The starting design is a 69-residue minibinder that lays three strands and their nearby loops against a fructose-1,6-bisphosphatase/inositol monophosphatase family enzyme from Paenibacillus rhizosphaerae.

Target: MAQKTKLADALLVTAPPNKGEKGPENVRLTAWSTGKLLPETTVIRMLGSVALQMAYVACGRMDAYWEHGQEVYDWMAGALLIEEAGGIATDMDGGPFTWGASGVIAGSRELCSGITGVLGY

Starting binder: GRIDEADAREVLRLIPRQHPTHRPLDAWPDEDSDVAYAIAWDLARGETALFRVTKRADGRLELVREPVN

The predicted pose of the binder on its target:
């Protein structure tokens, strides 16, 4: 896993949230968070599947993943991979993600903290 | 009508034509409805723009900017 500490150097990945009755709200949140993060980072990409993008973070091809919503099942395997690679996975506010989470942020501790800070959680 | 992946790619081409100060980031069909969404960078305002996309009966794709705040 890459060990970047500066958000300005980071390659971030996310996915469009389009599941369940909260889908449109999560789409708006994704547009909002992308707007906050884009000027603070090197690049933001949407590469399709959640599992693939989180695996890219774990192997160091990308630096951090974030997603709004409550897709805990989709995030569990990727979070484990990132944690086994030396990273962390948190809720949007930096706390543990559990049922009722508002999202996930996963990557190095420093980048996850930076993302939480830029989004104002 | 239903919007597919080819329609979403067409949205990426339409955005800079209809909104010359916008740079598209991505567009995708919604799994649970007949619409698509697109996110673009609005260079004039320094912010993201969210577009909701519908497909009219004649096949034309209609883009409406949605509030993000």
């Amino acid at each position: 896993m890459a060990q970047k500490t500066k958000l300005a150097d980071a390659l971030l990945v996310t996915a469009p949230p389009n599941k369940g009755e909260k889908g449109p709200e999560n789409v708006r949140l994704t547009a909002w968070s992308t707007g906050k993060l884009l000027p603070e980072t090197t690049v933001i990409r949407m590469l399709g599947s959640v599992a693939l993008q989180m695996a890219y973070v774990a192997c160091g091809r990308m630096d951090a993943y974030w997603e709004h919503g409550q897709e805990v099942y989709d995030w569990m395997a990727g979070a484990l991979l990132i944690e086994e690679a030396g990273g962390i996975a948190t809720d949007m506010d930096g706390g543990p993600f559990t049922w009722g989470a508002s999202g996930v942020i996963a990557g190095s501790r420093e980048l996850c903290s930076g993302i939480t800070g830029v989004l104002g959680y | 009508g239903r919007i597919d992946e080819a329609d979403a790619r067409e949205v990426l081409r339409l955005i800079p034509r209809q909104h010359p100060t916008h740079r598209p980031l991505d567009a995708w069909p919604d799994e649970d409805s007949d619409v698509a969404y697109a996110i673009a960078w609005d260079l004039a305002r320094g912010e993201t723009a969210l577009f909701r996309v519908t497909k009219r009966a004649d096949g034309r794709l209609e883009l409406v900017r949605e509030p993000v705040n």

The binder's Tyr37, Ile39, Trp41, Thr48, Leu50 and Val68 cover a largely helical stretch of the target from Val27 to Pro39. Alongside, binder Trp28 and Glu31 reach the target loop around Pro16 and Asn18, and binder Asp26 rests on target Met46. All structures and binding outcomes here are computed predictions, not measurements.

What happens with E31Q/Y37I, where the binder's Glu31 lies against target Asn18 and its Tyr37 against Val27?

Result: Predicted affinity decreases sharply, and the candidate has no reliable pose. Isoleucine may lack the ring's reach to Val27, but the two changes cannot be separated here.

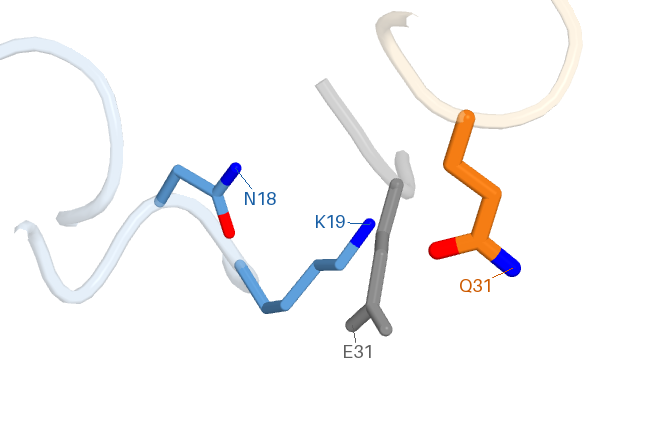
E31Q near target Asn18 and Lys19, with the old side chain gray, the new one orange and target residues blue. Only one of the repeated predictions is pictured each time, with dashes for its possible hydrogen bonds; the text goes by what most predictions agree on, which may be fewer bonds.

How does N69Q fare, lengthening a terminal binder residue that only grazes target Arg28?

Result: Computed binding is essentially unchanged. Gln69 finds no lasting contact, so the original touch probably matters little.

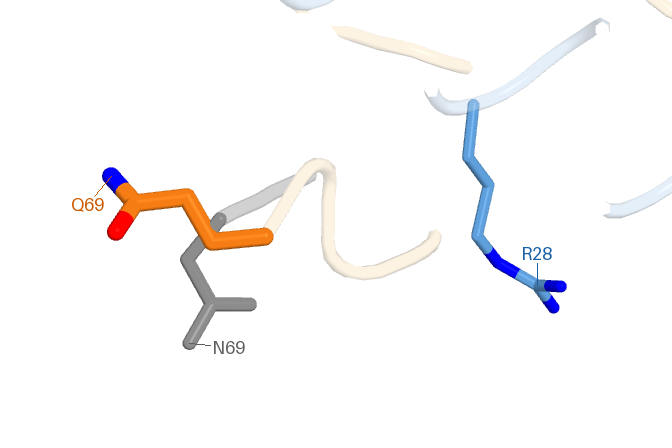
N69Q beside target Arg28.

What about E31N, which shortens and neutralizes the binder loop residue resting on target Asn18?

Result: The predicted effect is neutral. Asn31 lies against Lys19 instead. The charge seems dispensable, which casts suspicion on Y37I in the earlier pair.

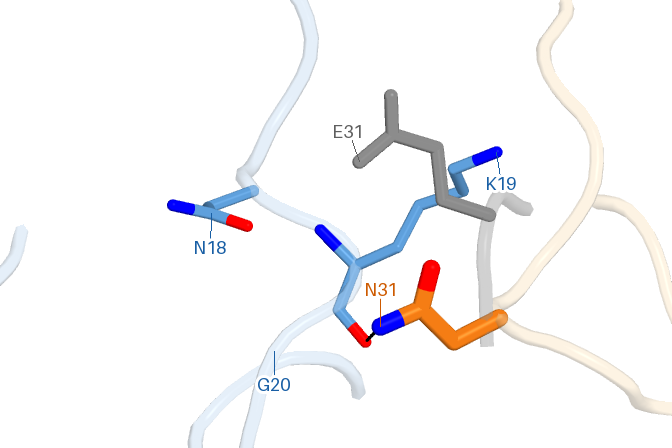
E31N with target Asn18, Lys19 and Gly20.

What comes of H22I/G46R, at two binder strand positions with no steady hold on the target?

Result: The modelled interaction gets stronger, and this candidate becomes the running best. Neither new residue makes a stable target contact, so the contacts do not explain the gain, and neither change can be credited alone.

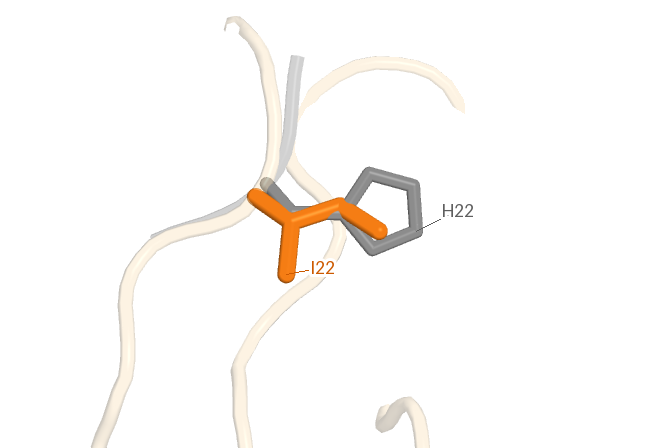
H22I, with no target residue close enough to draw.

What does D30E/L50M do, given that binder Asp30 brushes target Asn18 and Leu50 sits on Val27, Arg28 and Ala31?

Result: Computed binding goes down steeply, with no dependable pose. Flexible methionine may fit the helix less snugly than branched leucine, though Glu30 could also be responsible.

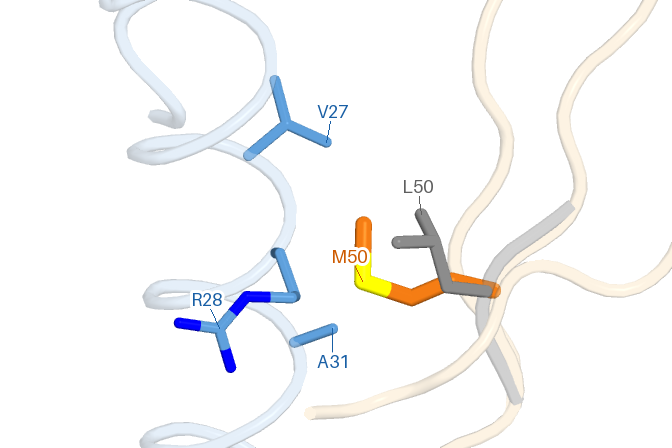
L50M laid onto the earlier design's pose, with target Val27, Arg28 and Ala31.

And P67W, which puts a large ring in place of a binder proline that skims target Arg28?

Result: This change is expected to hurt badly, and no convincing pose emerges. So light a contact does not explain the loss. Proline may hold the loop in shape for neighboring Val68, or tryptophan may simply be too bulky.

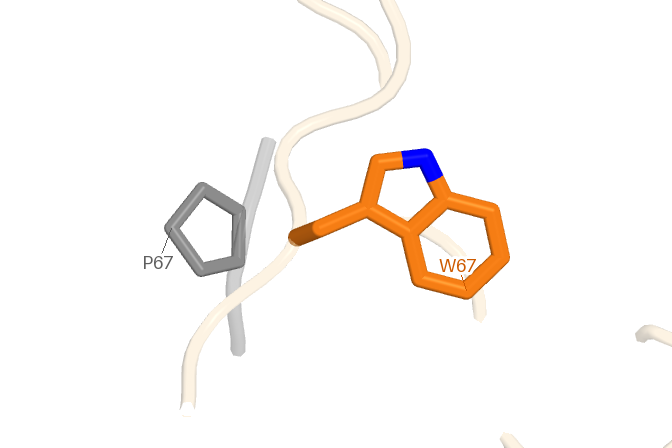
P67W laid onto the earlier design's pose, with no target residue near enough to draw.

What follows from D26N, turning the binder acid that rests on target Met46 into an amide?

Result: Predicted affinity increases greatly, and D26N joins H22I/G46R in the running best. Asn26 keeps the packing and adds a hydrogen bond to the Met46 backbone. An amide can donate to a backbone carbonyl, as a charged aspartate cannot, which probably explains the gain. Binder Trp28 also now meets target Asn18, and Glu31 bonds to that residue backbone to backbone.

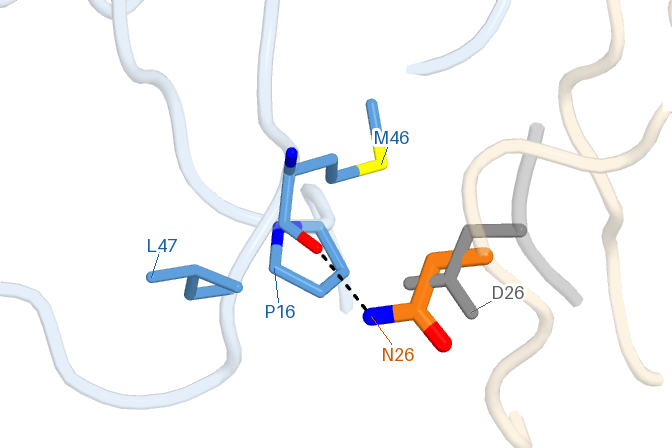
D26N with target Pro16, Met46 and Leu47.

Where does L25H/Y37N lead, when binder Leu25 lightly touches target Thr34, Ile44 and Met46, and Tyr37 covers Val27?

Result: The predicted effect is strongly negative, and the pose becomes uncertain. Both changes bring more polar groups toward largely nonpolar surface. Tyr37 may be needed, although it is again changed alongside another residue.

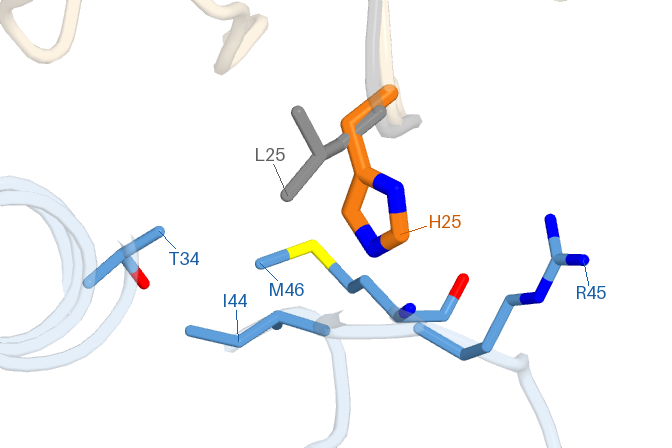
L25H laid onto the earlier design's pose, with target Thr34, Ile44, Arg45 and Met46.

How about L25Q/I39L, which changes that same leucine along with binder Ile39, seated on target Thr30, Ala31 and Met46?

Result: The modelled interaction gets much weaker. Gln25 only brushes Ile44, Leu39 keeps Ala31 and Met46 but loses Thr30, and binder Trp41 leaves target Pro39. Either glutamine's polarity or leucine's different branching could loosen the fit.

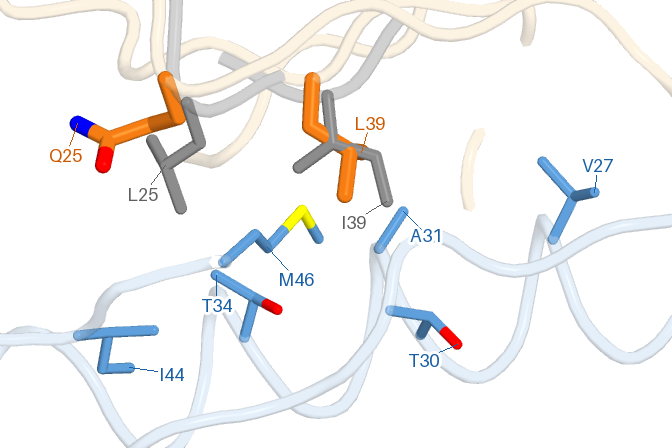
I39L and L25Q with target Val27, Thr30, Ala31, Thr34, Ile44 and Met46.

What is the effect of N26S/N69V, with binder Asn26 hydrogen-bonded to target Met46 and Asn69 grazing Arg28 and Trp32?

Result: Computed binding goes down. Val69 settles on Trp32, while Ser26 still touches Met46 but loses the hydrogen bond, and binder Trp28 loses Met46 too. Serine may be too short to make the bond, and is the likelier cause since position 69 tolerates glutamine.

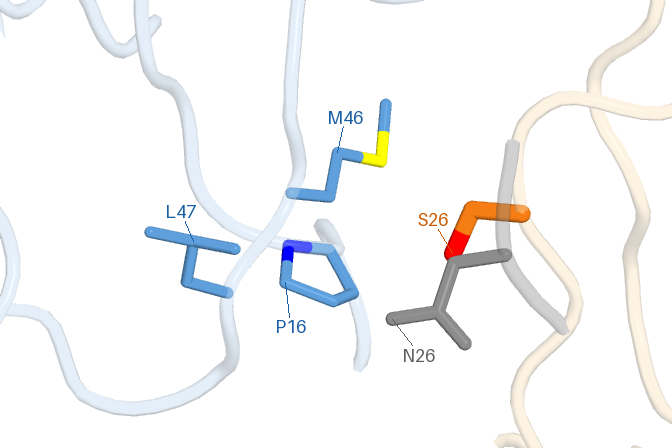
N26S with target Pro16, Met46 and Leu47.

What if W28T replaces the binder tryptophan that spans target Pro16, Pro17, Asn18, Val27 and Met46 and hydrogen-bonds to the Pro17 backbone?

Result: Predicted affinity decreases substantially. Thr28 keeps Pro16 and Asn18, bonding to the latter through its backbone. Binder Tyr37 gains a bond to Asn18 and Ile39 reaches Pro17, but Asn26 loses its bond to Met46 and Glu31 lets go of Asn18. A small side chain apparently cannot bridge the target's loop, helix and strand.

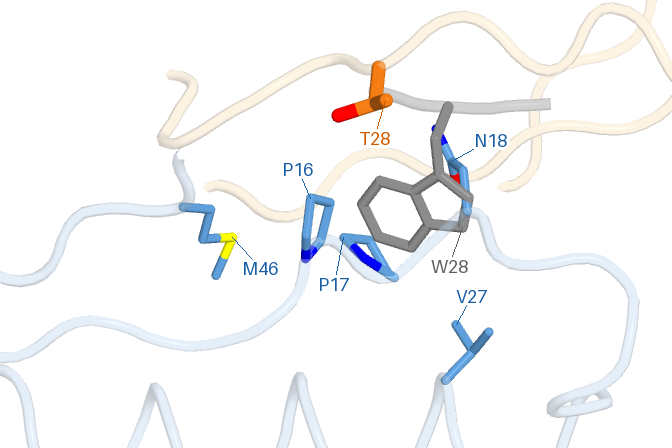
W28T with target Pro16, Pro17, Asn18, Val27 and Met46.

How does W28E, a longer and charged replacement for the same ring, compare with the running best?

Result: It is expected to hurt a great deal. Glu28 packs only against target Pro16, with a bond from its backbone to Asn18. Binder Tyr37 and Ile39 pick up contacts with the target loop, while Glu31 again loses Asn18. This mostly nonpolar site seems to need a broad ring.

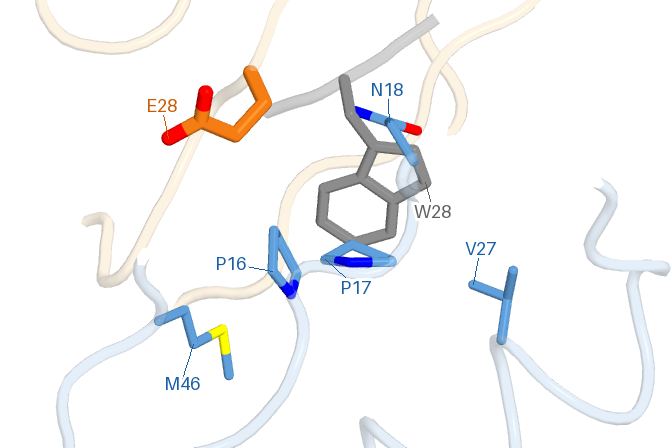
W28E with target Pro16, Pro17, Asn18, Val27 and Met46.

What does L25F/V68I bring, enlarging the lightly engaged binder Leu25 and also Val68, which lies on target Ala31 and Trp32 and bonds through its backbone to Arg28?

Result: The predicted effect is heavily negative. Phe25 presses on Ile44, Arg45 and Met46, and Ile68 keeps its packing without the bond. Elsewhere, binder Ile39 loses Met46, Trp41 loses Pro39, and Glu31 loses its backbone bond to Asn18. Added bulk may gain local contact while prying the rest apart.

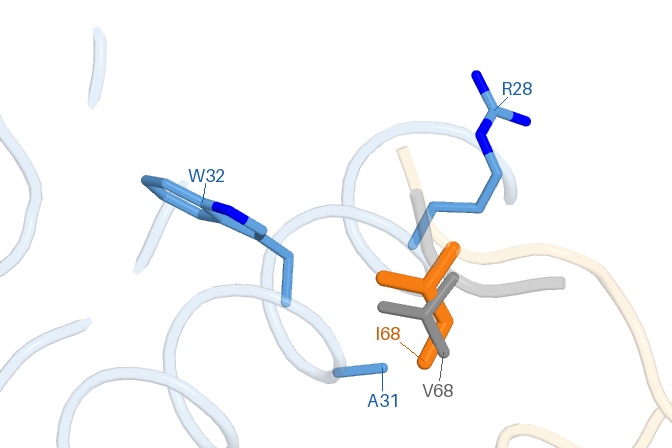
V68I with target Arg28, Ala31 and Trp32.

What about T48V, removing the hydroxyl from a binder residue that hydrogen-bonds to the target's Ala31 backbone and lies over Thr34 and Gly35?

Result: Computed binding holds about level, and the running best stays. Val48 packs against Ala31 and Gly35, while binder Ile39 picks up Thr34. Similar shape and nonpolar contact may offset the missing bond.

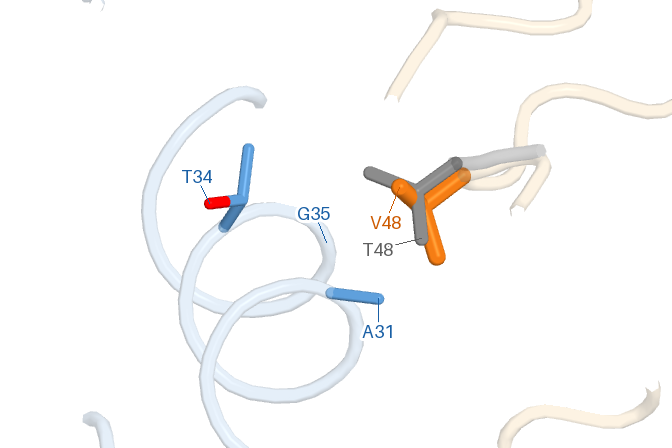
T48V with target Ala31, Thr34 and Gly35.

How does L25I/V68F do, reshaping the binder leucine near target Thr34, Ile44 and Met46 and placing a ring where Val68 meets Arg28, Ala31 and Trp32?

Result: Predicted affinity hardly moves, so neither change is kept. Ile25 skims Thr34, Leu38 and Met46, and Phe68 lies on Arg28, Ala31 and Trp32 without the backbone bond. Position 68 appears to have room, which suggests that Phe25 is the trouble in L25F/V68I.

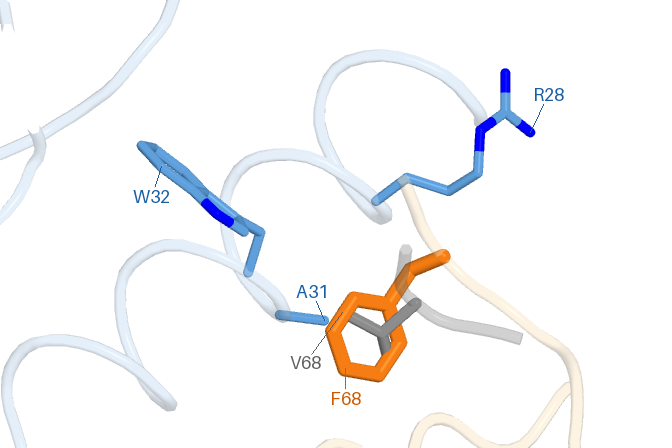
V68F with target Arg28, Ala31 and Trp32.

What happens when I39N puts an amide where the binder's isoleucine meets target Thr30, Ala31 and Met46?

Result: The modelled interaction gets far weaker, leaving no trustworthy pose. Burying a polar group against this mostly nonpolar patch probably costs both water contacts and packing.

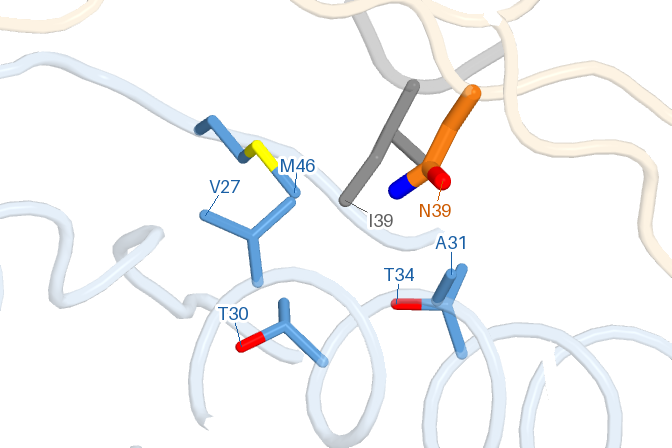
I39N with target Val27, Thr30, Ala31, Thr34 and Met46.

The best design overall carries H22I/D26N/G46R, with a confidently modelled interface and predicted binding far stronger than the starting design's.

Final binder: GRIDEADAREVLRLIPRQHPTIRPLNAWPDEDSDVAYAIAWDLARRETALFRVTKRADGRLELVREPVN

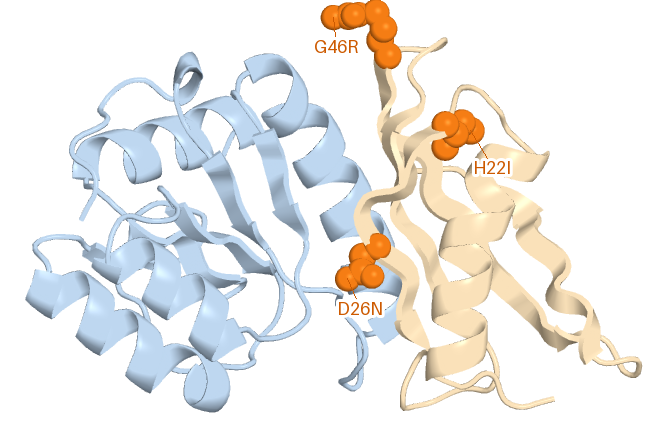
The whole final complex, with the target pale blue, the binder pale orange and side chains that differ from the start as orange spheres.

What, then, does this target want? The predictions favor asparagine at binder position 26, bonding to the target's Met46 backbone, and tryptophan at 28, bridging the Pro16 to Asn18 loop, Val27 and Met46. Along the helix they favor a nonpolar face, with Ile39 over Thr30 and Ala31. Tyr37 and Leu50 near Val27 look worth keeping, though they are changed only in pairs, and Trp41 on Leu38 and Pro39 is untested. Ile22 and Arg46 are favored together, for reasons the contacts do not reveal.

There is latitude at binder position 48 for threonine or valine, at 31 for glutamate or asparagine, and apparently at 68 for valine or phenylalanine. The predictions argue against small or charged residues at 28, a polar one at 39, tryptophan in place of Pro67 and, less certainly, serine at 26 or anything polar or aromatic at 25.